Interviewer: The starting design is a 78-residue minibinder: DPIEDAVRWMRRQAPGMAIALRREGGVPILFIAYREEDGDAVMEVHRIESLEQALRIAEEARRKKGEALPDVKAEFQQ

Its target is a BolA-like protein from unclassified Gammaproteobacteria: MSQPASNEEAKALLEQALPNAEITVNGDGYKYEAIVVSEEFEGMNTLQRHKTVYAALGELITGGALHALSIKAKTPEEVA

Backbone model:
């Protein structure tokens, strides 16, 4: 049986994939928002950035621990 | 597949919308990409359980500014 992912669990997976990123996860057990700020996104287009973030969490979605996820992926310069 | 047919129909009705359906591990997953009013690019990823759910999600997304994400739209149309 799958249990809903905690915000800490999702954040930890993102930190493993993007160790220098600033990561915020806001989730209610069904829908989650991930906001990821990383210098590694410099030089990536929007598709490349979203794929990187999705790849870190994809098994939670296919396994049923996440039902819906919204992703924002920015560089530090873009948030300054 | 009725969900896939619905996605193709929605693309024709809103050609600026970046929308894709993929099966991953046998699970239908809907991807929708758009730009919010503040300029932020967003990708939504939805685990799909029914045609009705997929249509609702896509119709809600149709109201977004999809033309601002051409790289995502090009990938989704492959």
């Amino acid at each position: 049986m799958s249990q809903p992912a905690s915000n800490e669990e999702a954040k930890a997976l993102l930190e493993q994939a993007l160790p220098n990123a600033e990561i915020t996860v806001n989730g209610d057990g069904y829908k989650y928002e991930a906001i990821v700020v990383s210098e590694e996104f410099e030089g990536m287009n929007t598709l490349q950035r979203h794929k990187t973030v999705y790849a870190a969490l994809g098994e939670l979605i296919t396994g049923g621990a996440l039902h819906a996820l919204s992703i924002k992926a920015k560089t530090p310069e873009e948030v300054a | 597949d009725p969900i896939e047919d619905a996605v193709r129909w929605m693309r024709r009705q809103a050609p600026g919308m970046a929308i894709a359906l993929r099966r991953e591990g046998g699970v239908p997953i809907l991807f929708i990409a758009y730009r919010e009013e503040d300029g932020d690019a967003v990708m939504e990823v939805h685990r799909i359980e029914s045609l009705e759910q997929a249509l609702r999600i896509a119709e809600e997304a149709r109201r977004k500014k999809g033309e601002a994400l051409p790289d995502v739209k090009a990938e989704f149309q492959q």

How do they fit together?

Designer: All structures and binding effects here are computed, not measured. The binder's third strand pairs with the target through backbone hydrogen bonds from M43, V45 and R47 to target I71, L69 and H67. Binder E36 and D40 form salt bridges with target lysines, F31 rests on target Y54, and the third helix covers target T46 and L47.

Interviewer: What do the binder substitutions E36Q and V72M do?

Designer: The mutant ranks about the same, so the working design stays. At 36, the salt bridge to target K72 becomes a hydrogen bond, which glutamine's neutral amide can still accept. In the third helix, methionine covers target T46 and L47 as valine does.

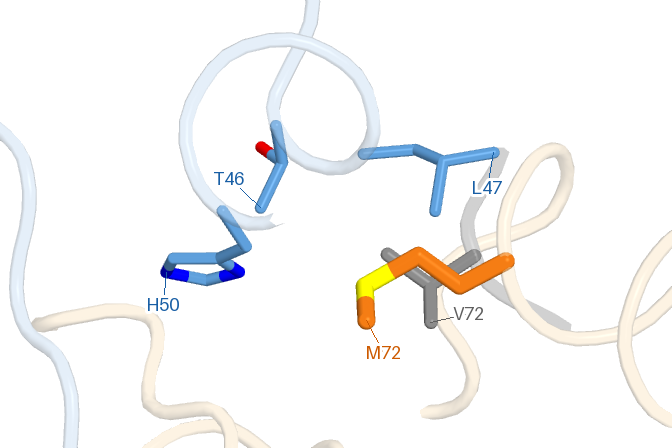
Binder V72M near target T46, L47 and H50, with the old side chain gray, the new one orange and target residues blue. Dashes in these pictures mark polar contacts in a single prediction; some don't hold up in repeat predictions, and the text doesn't count them.

Interviewer: And E36L, R47Y, V72A and E75F?

Designer: That ranks far lower. The salt bridges from 36 and 75 to target K72 and K51 go, tyrosine lacks arginine's hydrogen bonds to the backbone of target I61 and T62, and the small alanine makes no lasting contact. Any of these losses could matter.

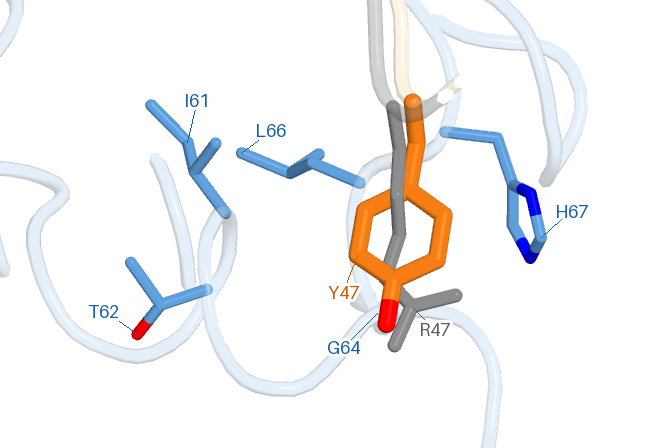
Binder R47Y near target I61, T62, G64 and H67.

Interviewer: What about E24I, A33V, Q53I and L69I?

Designer: This ranks higher and becomes the working design. Position 24, on the first strand, trades a hydrogen bond with target Y54 for packing against target T62. Binder I69 still meets target T46, while V33 and I53 only graze the target. Nonpolar packing may help, but no substitution is isolated.

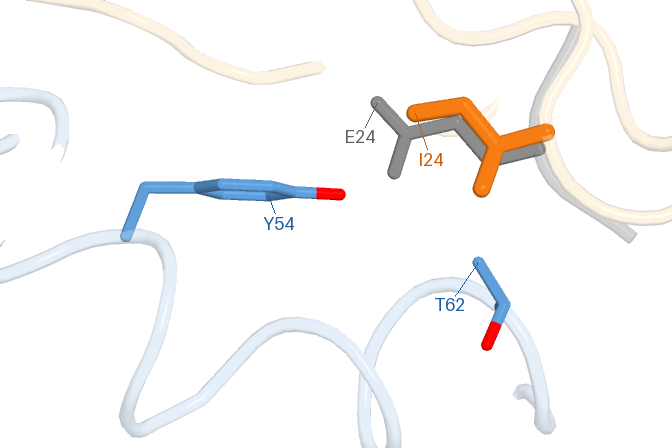
Binder E24I near target Y54 and T62.

Interviewer: How do E44P and E75P fare?

Designer: The modelled interaction gets much weaker, with no reliable placement of the binder. Proline lacks a backbone NH and restricts the chain, so it may distort the pairing strand at 44 or the third helix at 75, where glutamate lies against target L47.

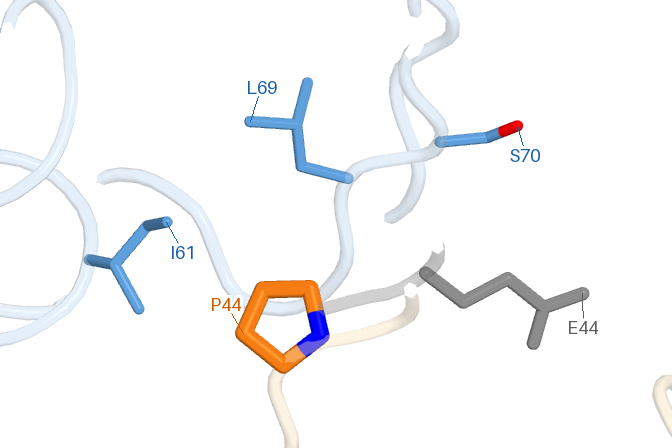
Binder E44P, overlaid on the earlier design's pose, near target I61, L69 and S70.

Interviewer: And Q13E with E49D?

Designer: They are expected to enhance affinity, and both carry forward. Position 13, in the first helix, has no lasting target contact either way, and loop residue 49 loses its hydrogen bond to target H67. The contacts don't explain the gain.

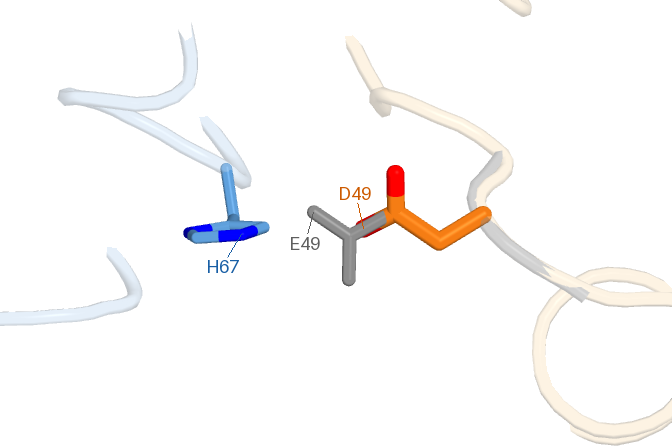
Binder E49D beside target H67.

Interviewer: What follows from I24N, F31L, D40E and E44V?

Designer: The mutant ranks far worse, and its pose is uncertain. It alters residues that meet target T62, Y54, K72 and K74 all at once, so the cause stays open.

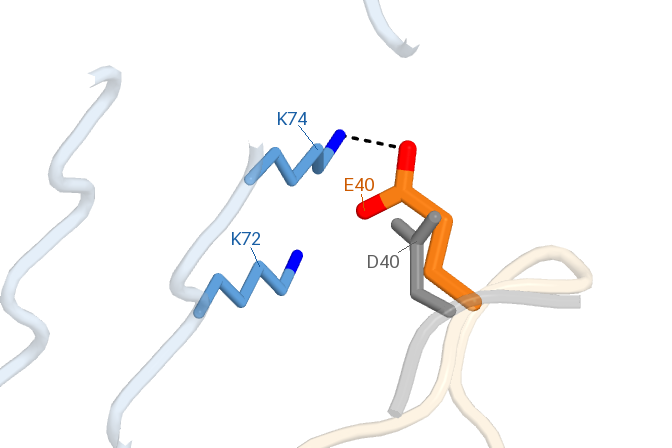
Binder D40E near target K72 and K74.

Interviewer: Take I24R, A41G, M43Y and E44D.

Designer: A large reduction in affinity is expected, and no dependable pose emerges. Three substitutions fall in the pairing strand, and glycine and aspartate are generally poor strand formers. Tyrosine may also fit badly where methionine lies against target H50 and I71.

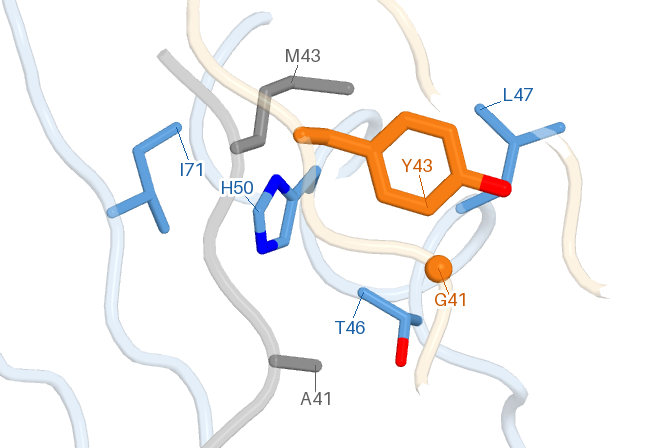
Binder M43Y and A41G near target T46, L47, H50 and I71.

Interviewer: What about M43W with V72S?

Designer: It ranks much lower. Tryptophan keeps the backbone bond to target I71 but stops packing against it, and serine loses target T46. Methionine's flexibility may suit this spot better than a rigid ring, though serine could share the blame.

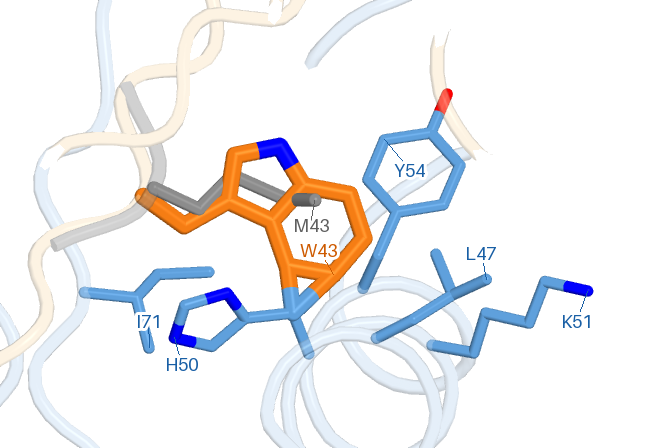
Binder M43W near target H50, Y54 and I71.

Interviewer: And V33Q with E36D?

Designer: The ranking is essentially unchanged, and neither is kept. On the second strand, glutamine adds a hydrogen bond to target H50, while the shorter aspartate still bridges to target K72. An extra hydrogen bond need not bring a gain.

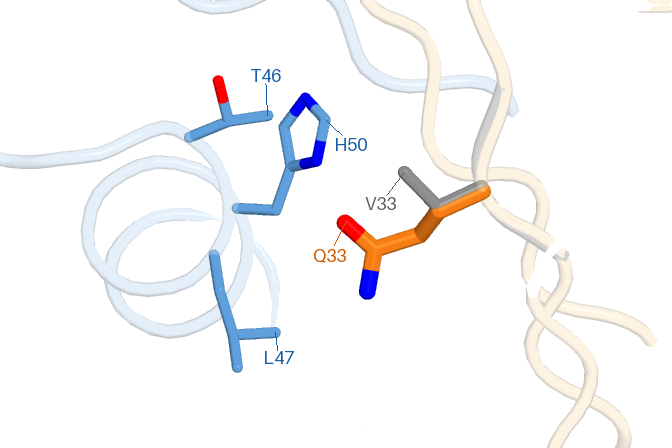
Binder V33Q near target T46, L47 and H50.

Interviewer: How about D40E, M43Y, R47H and E75M?

Designer: The modelled interaction gets far weaker. The binder cannot be placed with confidence, so new contacts are unknown. Both ends and the middle of the pairing strand change together, and histidine probably cannot match arginine's reach to the target backbone.

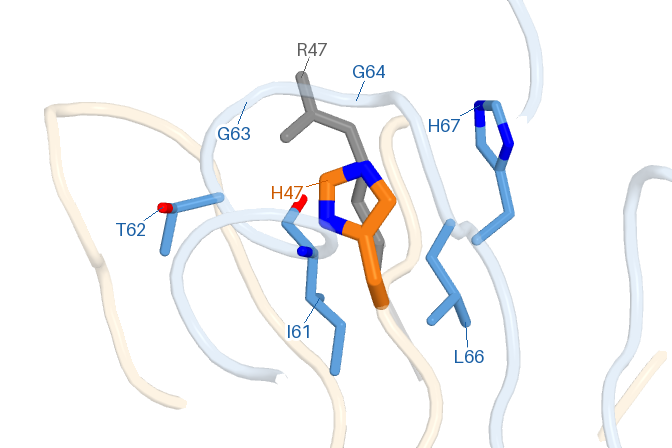
Binder R47H, overlaid on the earlier design's pose, near target I61, T62, G64 and H67.

Interviewer: What do V42H, E44D, R47Y and V72E give?

Designer: A mutant that ranks far lower, without a trustworthy pose. Arginine's side-chain hydrogen bonds are presumably lost, and glutamate brings a charge to where valine covers target T46 and the nonpolar L47.

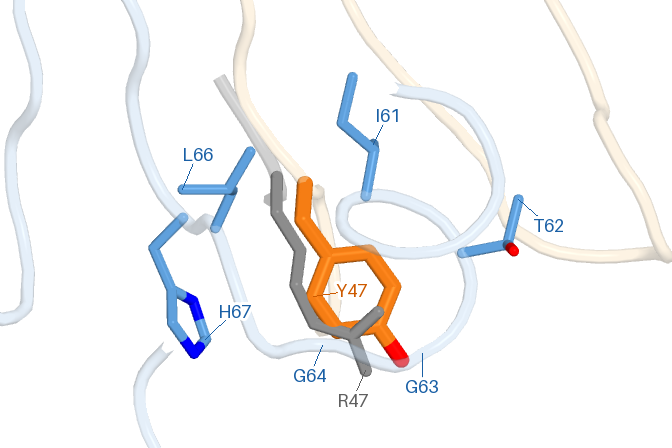
Binder R47Y near target I61, T62, G63 and H67.

Interviewer: And R47E with F76K?

Designer: They are expected to reduce affinity sharply. Glutamate hydrogen-bonds to target H67 but loses target I61, T62 and G64. Unlike arginine's, its side chain cannot donate hydrogen bonds to backbone carbonyls. In the third helix, lysine also gives up phenylalanine's contact with target L47.

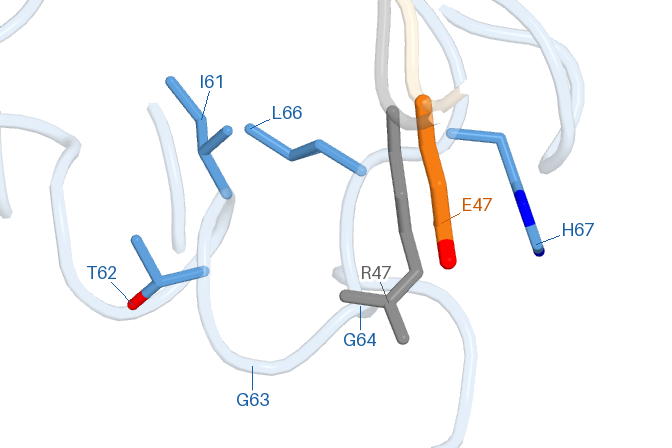
Binder R47E near target I61, T62, G64 and H67.

Interviewer: What happens with F31H and R47A?

Designer: The pair ranks much worse. Histidine still lies against target Y54, but alanine retains only the backbone bond to target H67. Strand pairing alone seems insufficient here, although the more polar ring at 31 may cost something too.

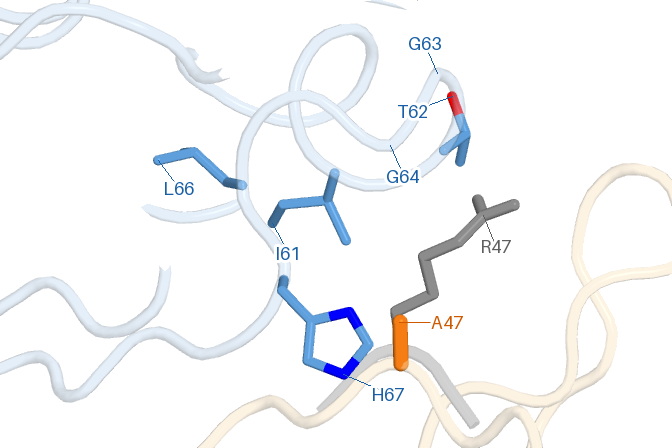
Binder R47A near target I61, T62, G64 and H67.

Interviewer: How does I24N with V42F compare?

Designer: It ranks lower. Asparagine still meets target T62, and phenylalanine, in the pairing strand, touches target S70 as well as K72. The contacts offer no clear reason for the drop.

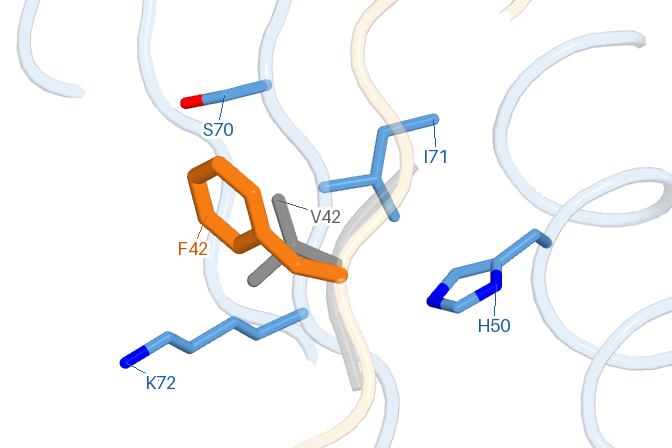
Binder V42F near target S70, I71 and K72.

Interviewer: And F31R with E36F?

Designer: The modelled interaction becomes much weaker. Both second-strand positions lose their partners: 31 no longer rests on target Y54, and 36 has no charge to pair with target K72.

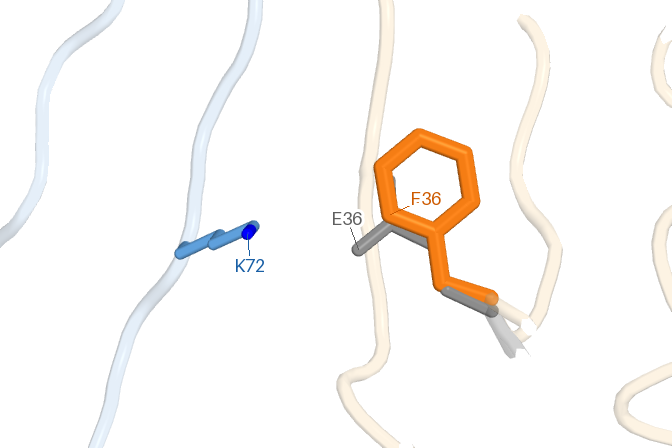
Binder E36F with target K72.

Interviewer: What about F31L and F76I?

Designer: This mutant ranks worse. The two positions still touch target Y54 and L47, respectively, but nearby packing shifts and binder V45 loses target I61. Leucine may be a poorer partner for tyrosine than phenylalanine is, though its effect isn't isolated.

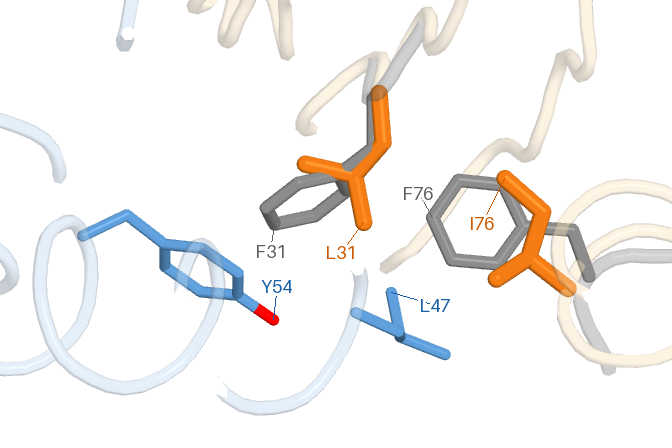
Binder F76I and F31L near target L47 and Y54.

Interviewer: What comes of V33H and M43H?

Designer: Together they are expected to reduce affinity greatly. Binder H33 gains packing and a hydrogen bond with target H50, and binder H43 keeps methionine's partners, target H50 and I71, so the contacts don't account for the loss. Crowding two polar rings around a target histidine may be costly.

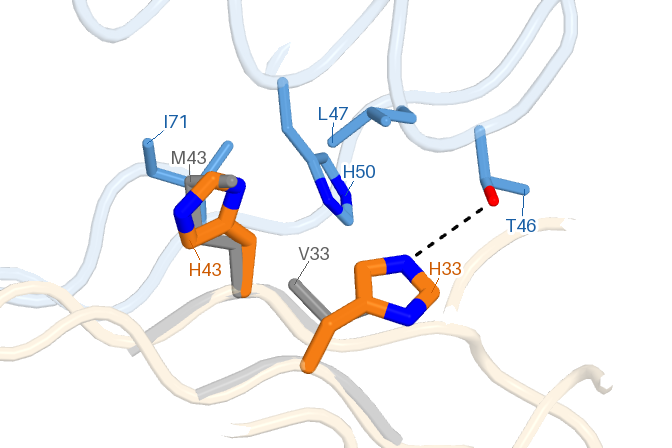
Binder M43H and V33H near target T46, L47, H50 and I71.

Interviewer: And D38N with F76L?

Designer: The modelled interaction gets stronger, and both join the working design. Leucine keeps the nonpolar contact with target L47, binder loop residue N38 just brushes target K72, and binder D40 stops packing against target K74. These small shifts don't reveal which substitution helps.

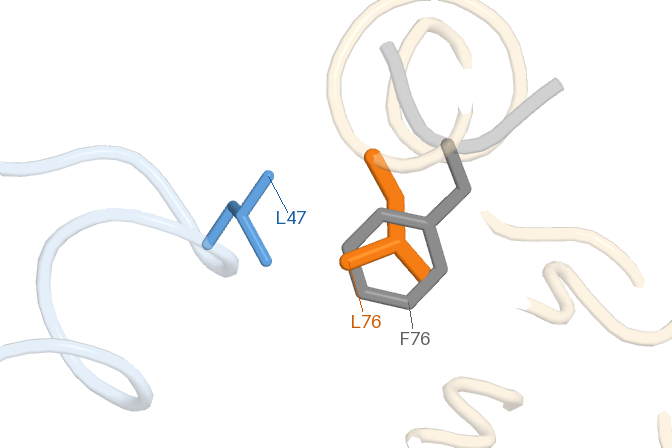
Binder F76L beside target L47.

Interviewer: How do M43E and E44F fare?

Designer: The mutant ranks lower, so the working design stands. Glutamate holds the backbone bond to target I71 but no longer packs against it, and a charge may be unwelcome beside that nonpolar residue. Phenylalanine gains a contact with target A68, and more packing appears elsewhere, yet the pair brings no net benefit.

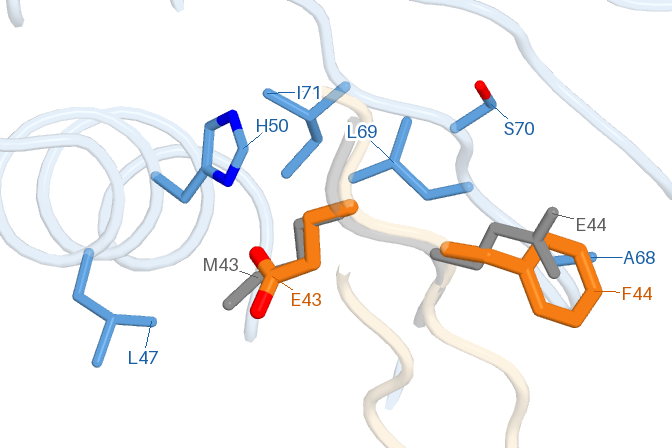
Binder M43E and E44F near target H50, A68, L69, S70 and I71.

Interviewer: Which design is best overall?

Designer: The one carrying Q13E, E24I, A33V, D38N, E49D, Q53I, L69I and F76L. It ranks far better than the start, and its interface is predicted with confidence. Its sequence is: DPIEDAVRWMRREAPGMAIALRRIGGVPILFIVYREENGDAVMEVHRIDSLEIALRIAEEARRKKGEAIPDVKAELQQ

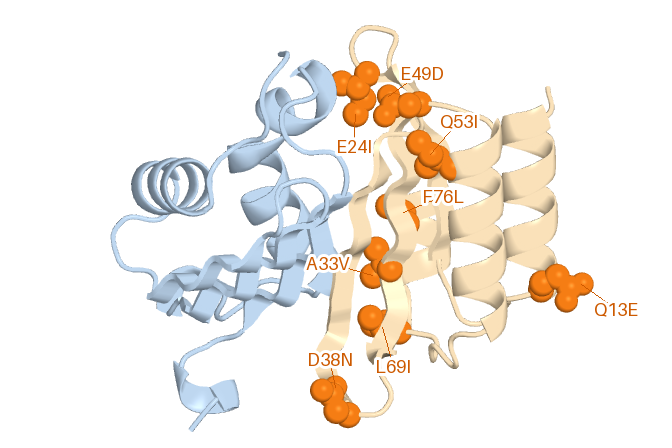
The whole final complex, with the target pale blue, the binder pale orange and side chains that differ from the start as orange spheres.

Interviewer: What does this target want from a binder?

Designer: The predictions favor a strand whose backbone pairs with target H67, L69 and I71. Along that binder strand, they favor arginine at 47 to reach the backbone of target I61 and T62, valine at 45 against target Y54 and I61, and a flexible, nonpolar methionine at 43 against target H50 and I71. Every mutant that replaces binder M43 or R47 ranks lower, though each carries other substitutions too.

Around that core, they favor acidic side chains at binder 36 and 40 for target K72 and K74, phenylalanine at 31 for target Y54, and isoleucine at 24 for target T62. Nonpolar residues at binder 69, 72 and 76 cover target T46 and L47.

They disfavor mutants with proline in the pairing strand and third helix, a ring or a charge at 43, or a nonpolar residue at 36. Added contacts alone are a poor guide, since several mutants gain them and rank no higher.